Engineer: The binder covers a mostly helical surface of a MarR family transcriptional regulator from Actinomycetes, where basic side chains mix with small polar and hydrophobic ones.

The target is: MAIDLGPNPLALERQVCFALSIASRSVIAIYRPLLEPHGLTHPQYLVLLALWDSAPRSVTELSRVLRAEPATLSPLLKRLETTGYISRGRSAEDERQLAVDLTGAGRDLRAEAEKIPYRVVEELGMGLGELEDLHAALTTVIRATRGAPAGSPGRRGSPQDLDGGERGG

The starting minibinder, our first template, is: SSLSSSEREREKERFLARFKELFGKSDYLSAQDAADYLVERRNNGDDDEDDDAAARRAAVAYGYDGQEEIIRYLALFARRLR

Predicted starting complex, target first:
Amino acid sequence: MAIDLGPNPLALERQVCFALSIASRSVIAIYRPLLEPHGLTHPQYLVLLALWDSAPRSVTELSRVLRAEPATLSPLLKRLETTGYISRGRSAEDERQLAVDLTGAGRDLRAEAEKIPYRVVEELGMGLGELEDLHAALTTVIRATRGAPAGSPGRRGSPQDLDGGERGG
Amino acid sequence: SSLSSSEREREKERFLARFKELFGKSDYLSAQDAADYLVERRNNGDDDEDDDAAARRAAVAYGYDGQEEIIRYLALFARRLR
Repeated sequence: MAIDLGPNPLALERQVCFALSIASRSVIAIYRPLLEPHGLTHPQYLVLLALWDSAPRSVTELSRVLRAEPATLSPLLKRLETTGYISRGRSAEDERQLAVDLTGAGRDLRAEAEKIPYRVVEELGMGLGELEDLHAALTTVIRATRGAPAGSPGRRGSPQDLDGGERGG
Repeated sequence: SSLSSSEREREKERFLARFKELFGKSDYLSAQDAADYLVERRNNGDDDEDDDAAARRAAVAYGYDGQEEIIRYLALFARRLR
């Protein structure tokens, strides 16, 4: 079955890639004033979300869950440790692996952070059903592109992360 | 010869002060993340010949994707860390 994109298939406003790029930056910008009082950037917040879901986690697990290369995670983890929200130590399961865990301050921050999604929803002005549909559509895109090579040079079928170098990983 | 780790930290401080002047306070924490990445890359000896690519990778990772003026400034910083 041939796909017919209709007239003007190169129109910028029709490009999903452009819409995703703009939407990502716009949504992340909503988080900035909400995270700054806590000394957090958006990627640091994502690390905390993963740890609030399950802690401790190895750096390898964080890399997989967040789709982030260890090299881009390293400075985020150091800053979070310096700010006092996480600790890093040897894993109880495997002493040769680093485990990332929440400190008391990191666990306490969760209660304040639970307010952030509500403020973001308020700013977006979208209903819950609209947000659920959006999340489902984005999940479909993520799944459809999981095994595809990313645009990164020299990487085919290798793990990739959220830093735009993602390729099957 | 290449800069020492302490010299790179001083370059980072200068970069962040200038970044704040050029681009304002609202992006400062993300600039710290990007600068930390670029400093660690140099201290670890990773991929020195590809400073423009490193700046673009940092931009994607830390919230500056598509912001070409900031990416250009990150690339200049990356080159100064040599």

Analyst: Every structure and every effect on binding here is a computed judgment from a modelled interface, with nothing measured.

Engineer: Take alanine in place of Tyr37 and aspartate in place of Glu40, both on binder helix 2. Tyr37 rests against the target's Ala71 and Thr72, while Glu40 hydrogen-bonds to Ser74 and forms a salt bridge with Lys78.

Analyst: This variant scores far below the template and has no reliable placement. Losing the ring or shortening the acid's reach could each be responsible.

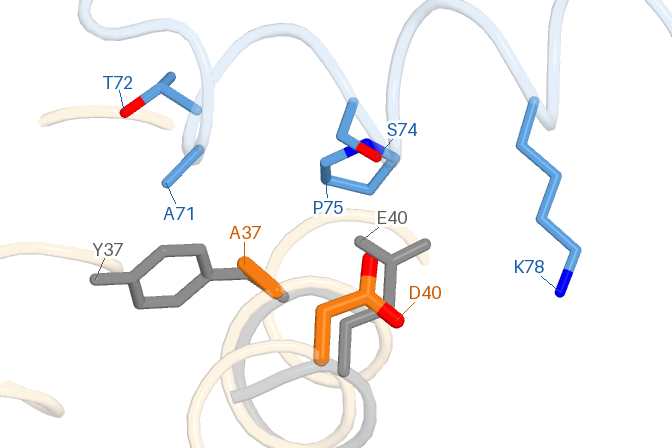
Alanine at 37 and aspartate at 40 near the target's Ala71, Thr72, Ser74 and Lys78, with old side chains gray, new ones orange and target residues blue. Throughout, dashed lines are the polar contacts of just the one model drawn; a bond that most other predictions lack is treated as absent in the text.

Engineer: What about phenylalanine in place of Tyr62? That helix 3 tyrosine contacts the target's Pro43, Thr72 and Leu76 and hydrogen-bonds to the Thr72 backbone.

Analyst: It scores far below, and the docking becomes uncertain. Only the hydroxyl is removed, so that hydrogen bond probably matters.

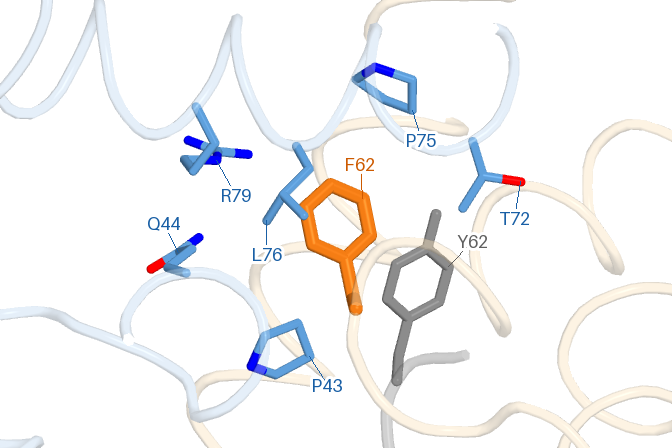
Phenylalanine at 62 near the target's Pro43, Thr72 and Leu76.

Engineer: And leucine in place of Tyr62, against the same patch?

Analyst: Leucine scores far below tyrosine, with no dependable pose. It stays hydrophobic but has neither ring nor hydroxyl, which likely leaves it poorly anchored.

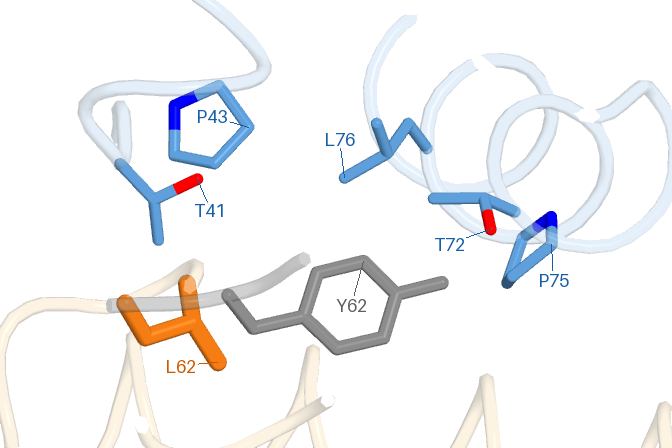
Leucine at 62 beside the target's Pro43, Thr72 and Leu76.

Engineer: On helix 2, Asp33 hydrogen-bonds to the target's Thr41 and Gln44 and lies against Leu76. How does histidine in place of Asp33 fare?

Analyst: It scores well below the template, and the complex is poorly defined. A bulkier, largely neutral ring probably cannot reproduce the carboxylate's hydrogen bonds.

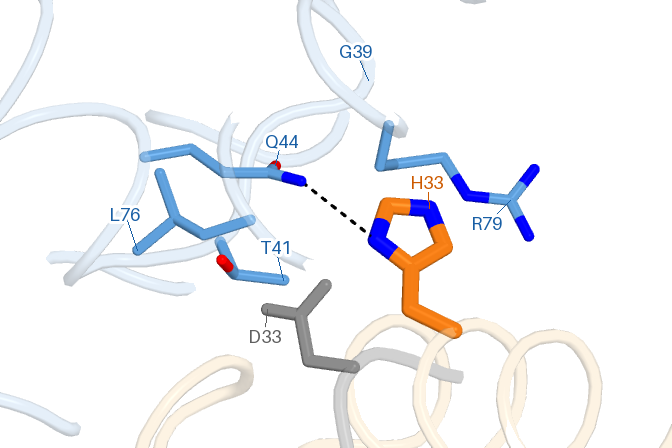
Histidine at 33 with the target's Thr41, Gln44 and Leu76.

Engineer: Try glutamine in place of Ala61, whose methyl on helix 3 meets the target's Thr72.

Analyst: The variant scores far below and finds no convincing position. There may be too little room for a long polar side chain.

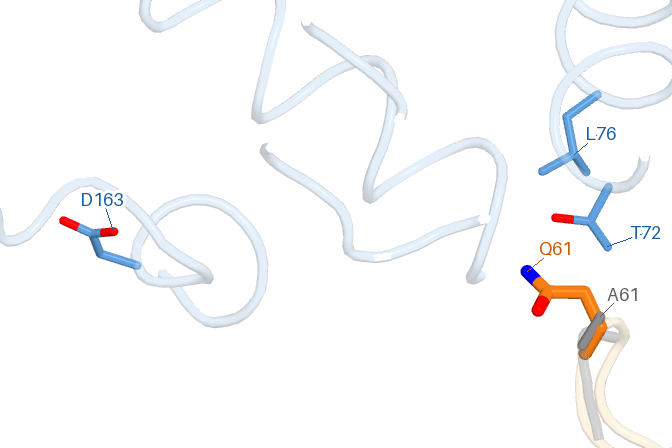
Glutamine at 61 near the target's Thr72 and Leu76.

Engineer: What of isoleucine in place of Tyr62, the residue bonded to the target's Thr72 backbone?

Analyst: That scores far below, without a trustworthy pose. Like phenylalanine and leucine, it cannot donate a side-chain hydrogen bond, so hydrophobicity alone seems insufficient.

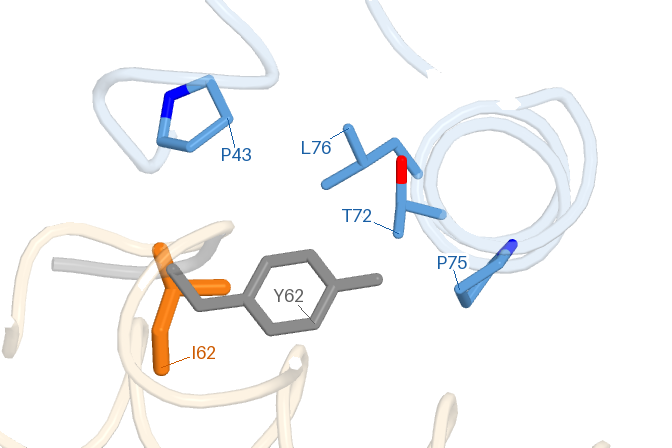
Isoleucine at 62, overlaid on the template's pose, near the target's Pro43, Thr72 and Leu76.

Engineer: Consider lysine in place of Glu40, the partner of the target's Ser74 and Lys78.

Analyst: With lysine the design scores far below and has no settled placement. The reversed charge likely turns attraction to Lys78 into repulsion.

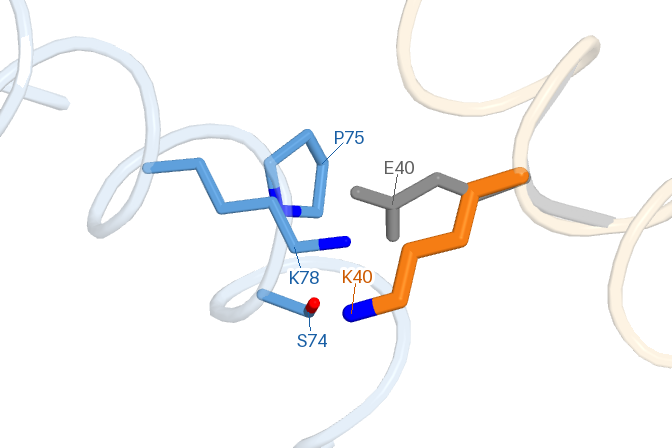
Lysine at 40, overlaid on the template's pose, beside the target's Ser74 and Lys78.

Engineer: Suppose we put arginine in place of Asn44 on helix 2 and asparagine in place of Gly63 in the loop after helix 3. Neither old residue has a consistent target contact.

Analyst: The pair scores far above the template and replaces it. Asn63 now lies against the target's Ile28, Arg44 grazes Ala71, and the binder's Asp36 gains contact with Pro75. Extending the covered surface may help, though this variant cannot separate the two changes.

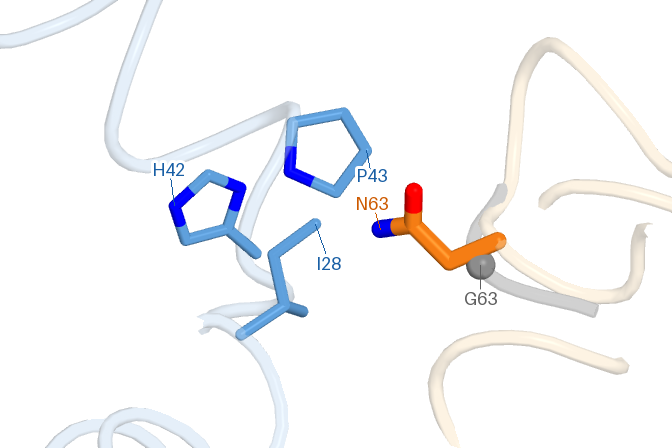
Asparagine at 63 with the target's Ile28, His42 and Pro43.

Engineer: What about leucine in place of Arg57? This helix 3 arginine pairs with the target's Glu69 in the starting design but has no persistent contact in the current template.

Analyst: It scores far below, with uncertain docking. The template's contacts don't explain that; arginine may support the binder's fold or charge balance.

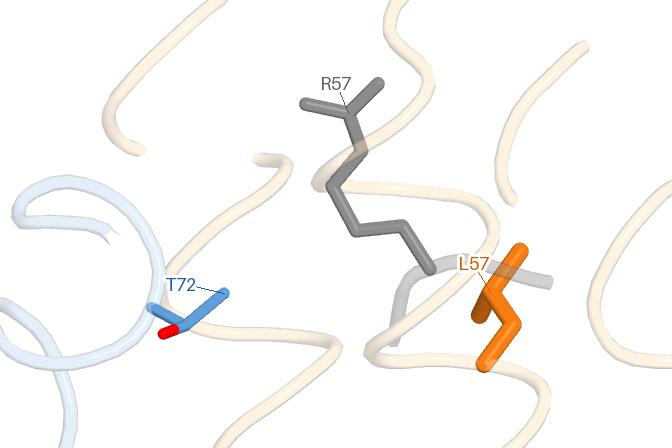
Leucine at 57, overlaid on the template's pose, near the target's Thr72.

Engineer: Now combine glutamate in place of Arg57 with glutamate in place of Asp36. On helix 2, Asp36 touches the target's Pro75 and forms a salt bridge with Arg79.

Analyst: Together they score far below, and no reliable pose emerges. The longer acid might misalign the bridge, but losing Arg57 could suffice, as leucine there suggests.

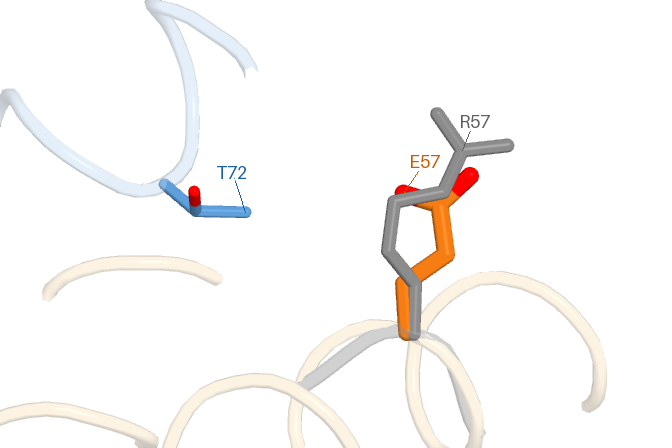
Glutamate at 57, overlaid on the template's pose, near the target's Thr72.

Engineer: How about alanine in place of Asp33, which bonds to the target's Thr41 and Gln44?

Analyst: Alanine scores far below, leaving the binding mode unresolved. With both a smaller and a larger residue faring badly, the carboxylate's hydrogen bonds look important.

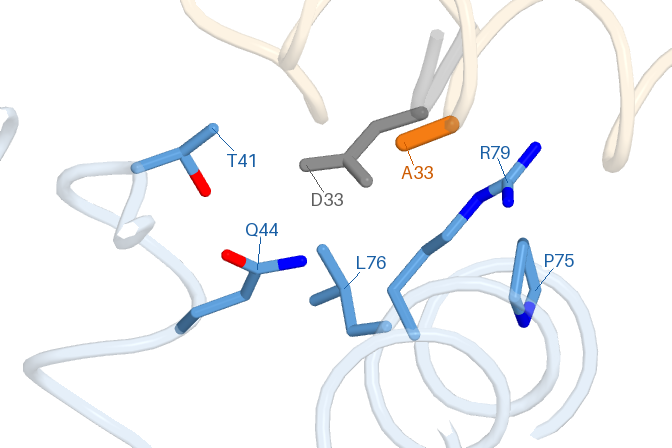
Alanine at 33 near the target's Thr41, Gln44 and Leu76.

Engineer: Then take glutamate in place of Asp33, at that same polar site, with histidine in place of Asn63, which contacts the target's Ile28.

Analyst: The combination scores far below the template. Yet Glu33 keeps both hydrogen bonds, and His63 touches Ile28 and Pro43 and bonds to His42. These contacts don't explain the drop; either larger side chain might strain the fit.

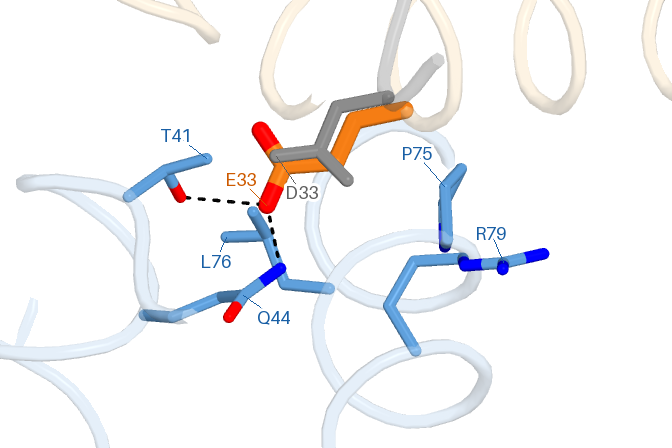
Glutamate at 33 with the target's Thr41, Gln44 and Leu76.

Engineer: What happens with glutamine in place of the binder's Arg44, which just brushes the target's Ala71?

Analyst: It scores about level, so the template keeps arginine. Glutamine makes no lasting target contact. Arginine seems dispensable here, which points to Asn63 as the likelier source of the earlier gain.

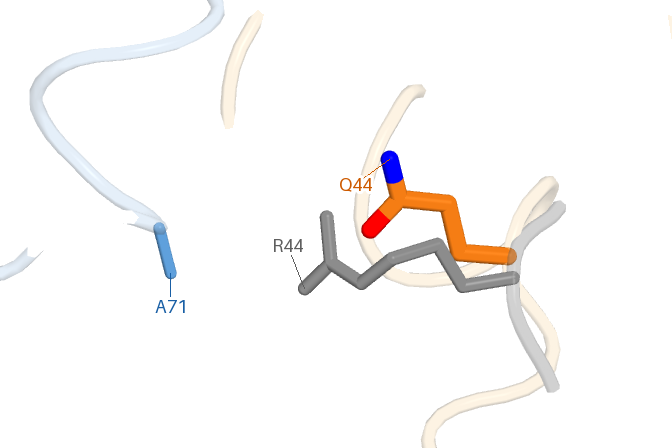
Glutamine at binder position 44 near the target's Ala71.

Engineer: Try lysine in place of Gln32, on helix 2 and just within reach of the target's Arg79, plus tyrosine in place of Asn63, beside Ile28.

Analyst: This variant scores far below and has no credible placement. Lysine may repel Arg79, or tyrosine may crowd the site; neither change is isolated.

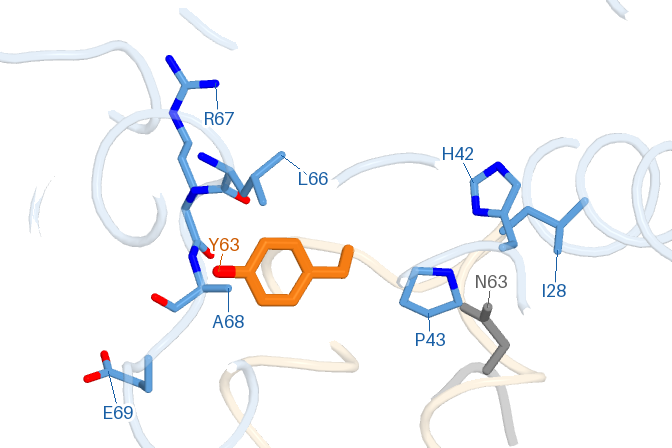
Tyrosine at 63, overlaid on the template's pose, near the target's Ile28, His42 and Pro43.

Engineer: And glycine in place of Ala17, on helix 1 with no regular target contact?

Analyst: The two score roughly alike, and alanine stays. Glycine makes no contact either, so the position probably matters little to the interface.

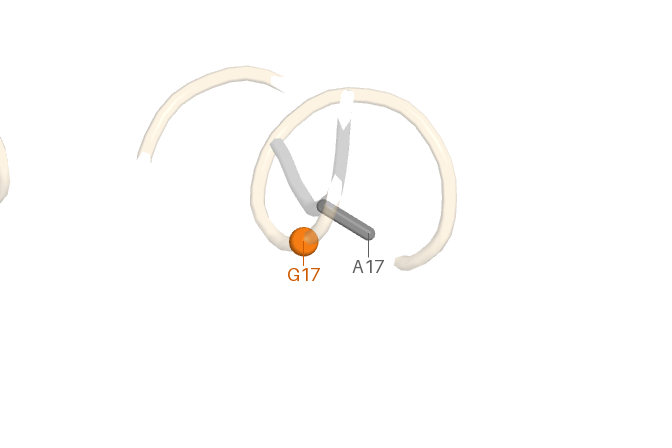
Glycine at 17, with no target residue close enough to draw.

Engineer: In the loop before helix 2, Asp27 forms a salt bridge with the target's Arg32. What does phenylalanine in place of Asp27 do?

Analyst: It scores above the template and is carried forward. The ring lies against Arg32, which also gains hydrogen bonds from the binder's Ser30 and the Asn63 backbone, while Asp36 loses touch with Pro75. An aromatic face can suit arginine's flat, charged end, and this arrangement plausibly outweighs an exposed salt bridge.

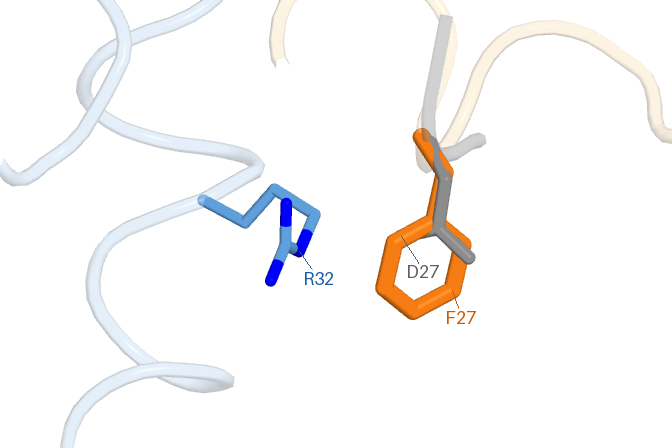
Phenylalanine at 27 beside the target's Arg32.

Engineer: In the same loop, how about aspartate in place of Ser26, which only skims the target's Arg32?

Analyst: It scores about even with the template, so serine remains. Aspartate also just skims Arg32, and Ser30 loses its hydrogen bond there. The added charge apparently brings no net benefit.

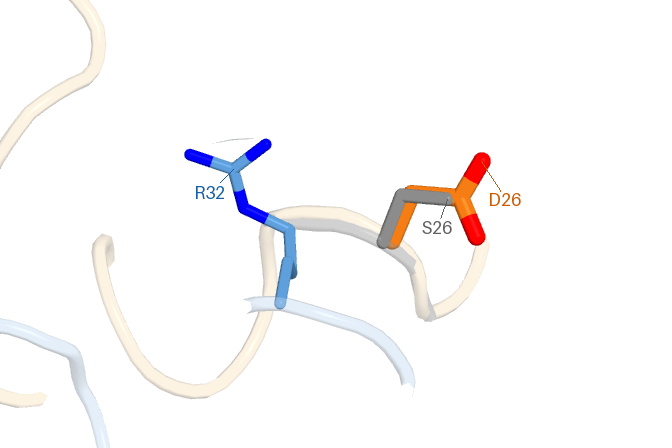
Aspartate at 26 near the target's Arg32.

Engineer: Which design comes out best overall?

Analyst: The one carrying Phe27, Arg44 and Asn63. It scores far above the start, with a confidently predicted interface.

Its sequence is: SSLSSSEREREKERFLARFKELFGKSFYLSAQDAADYLVERRNRGDDDEDDDAAARRAAVAYNYDGQEEIIRYLALFARRLR

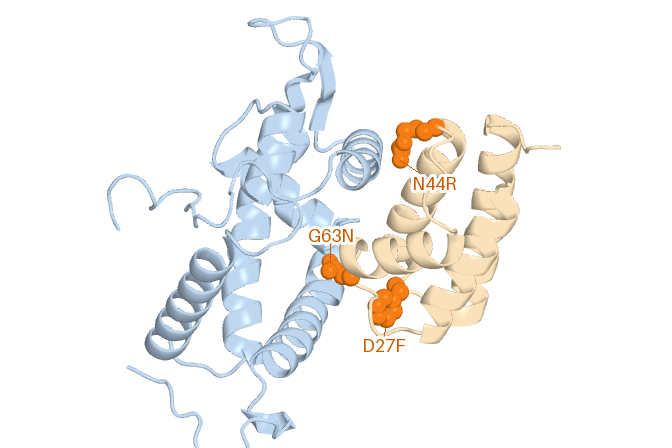
The final complex, with the target pale blue, the binder pale orange and side chains that differ from the start as orange spheres.

Engineer: So what does this target want from a binder?

Analyst: The predictions favor aspartate at binder position 33, bonding to the target's Thr41 and Gln44, and tyrosine at 62, covering Leu76 and bonding to the Thr72 backbone. They favor a small residue at 61, glutamate at 40 by Ser74, and keeping Arg57, although its role is unclear. The binder's Tyr37 against Ala71 and Thr72, and its Asp36 paired with Arg79, look worth keeping, though neither is changed alone. Toward the edge, an aromatic ring at 27 suits the target's Arg32, and asparagine at 63 seems to suit Ile28.

The predictions argue against losing the hydroxyl at 62 or the acid at 33, enlarging 61, or placing a positive charge by the target's Lys78. Rings at 63 are suspect, but appear only alongside other changes. Binder positions 17, 26 and 44 tolerate the substitutions tried.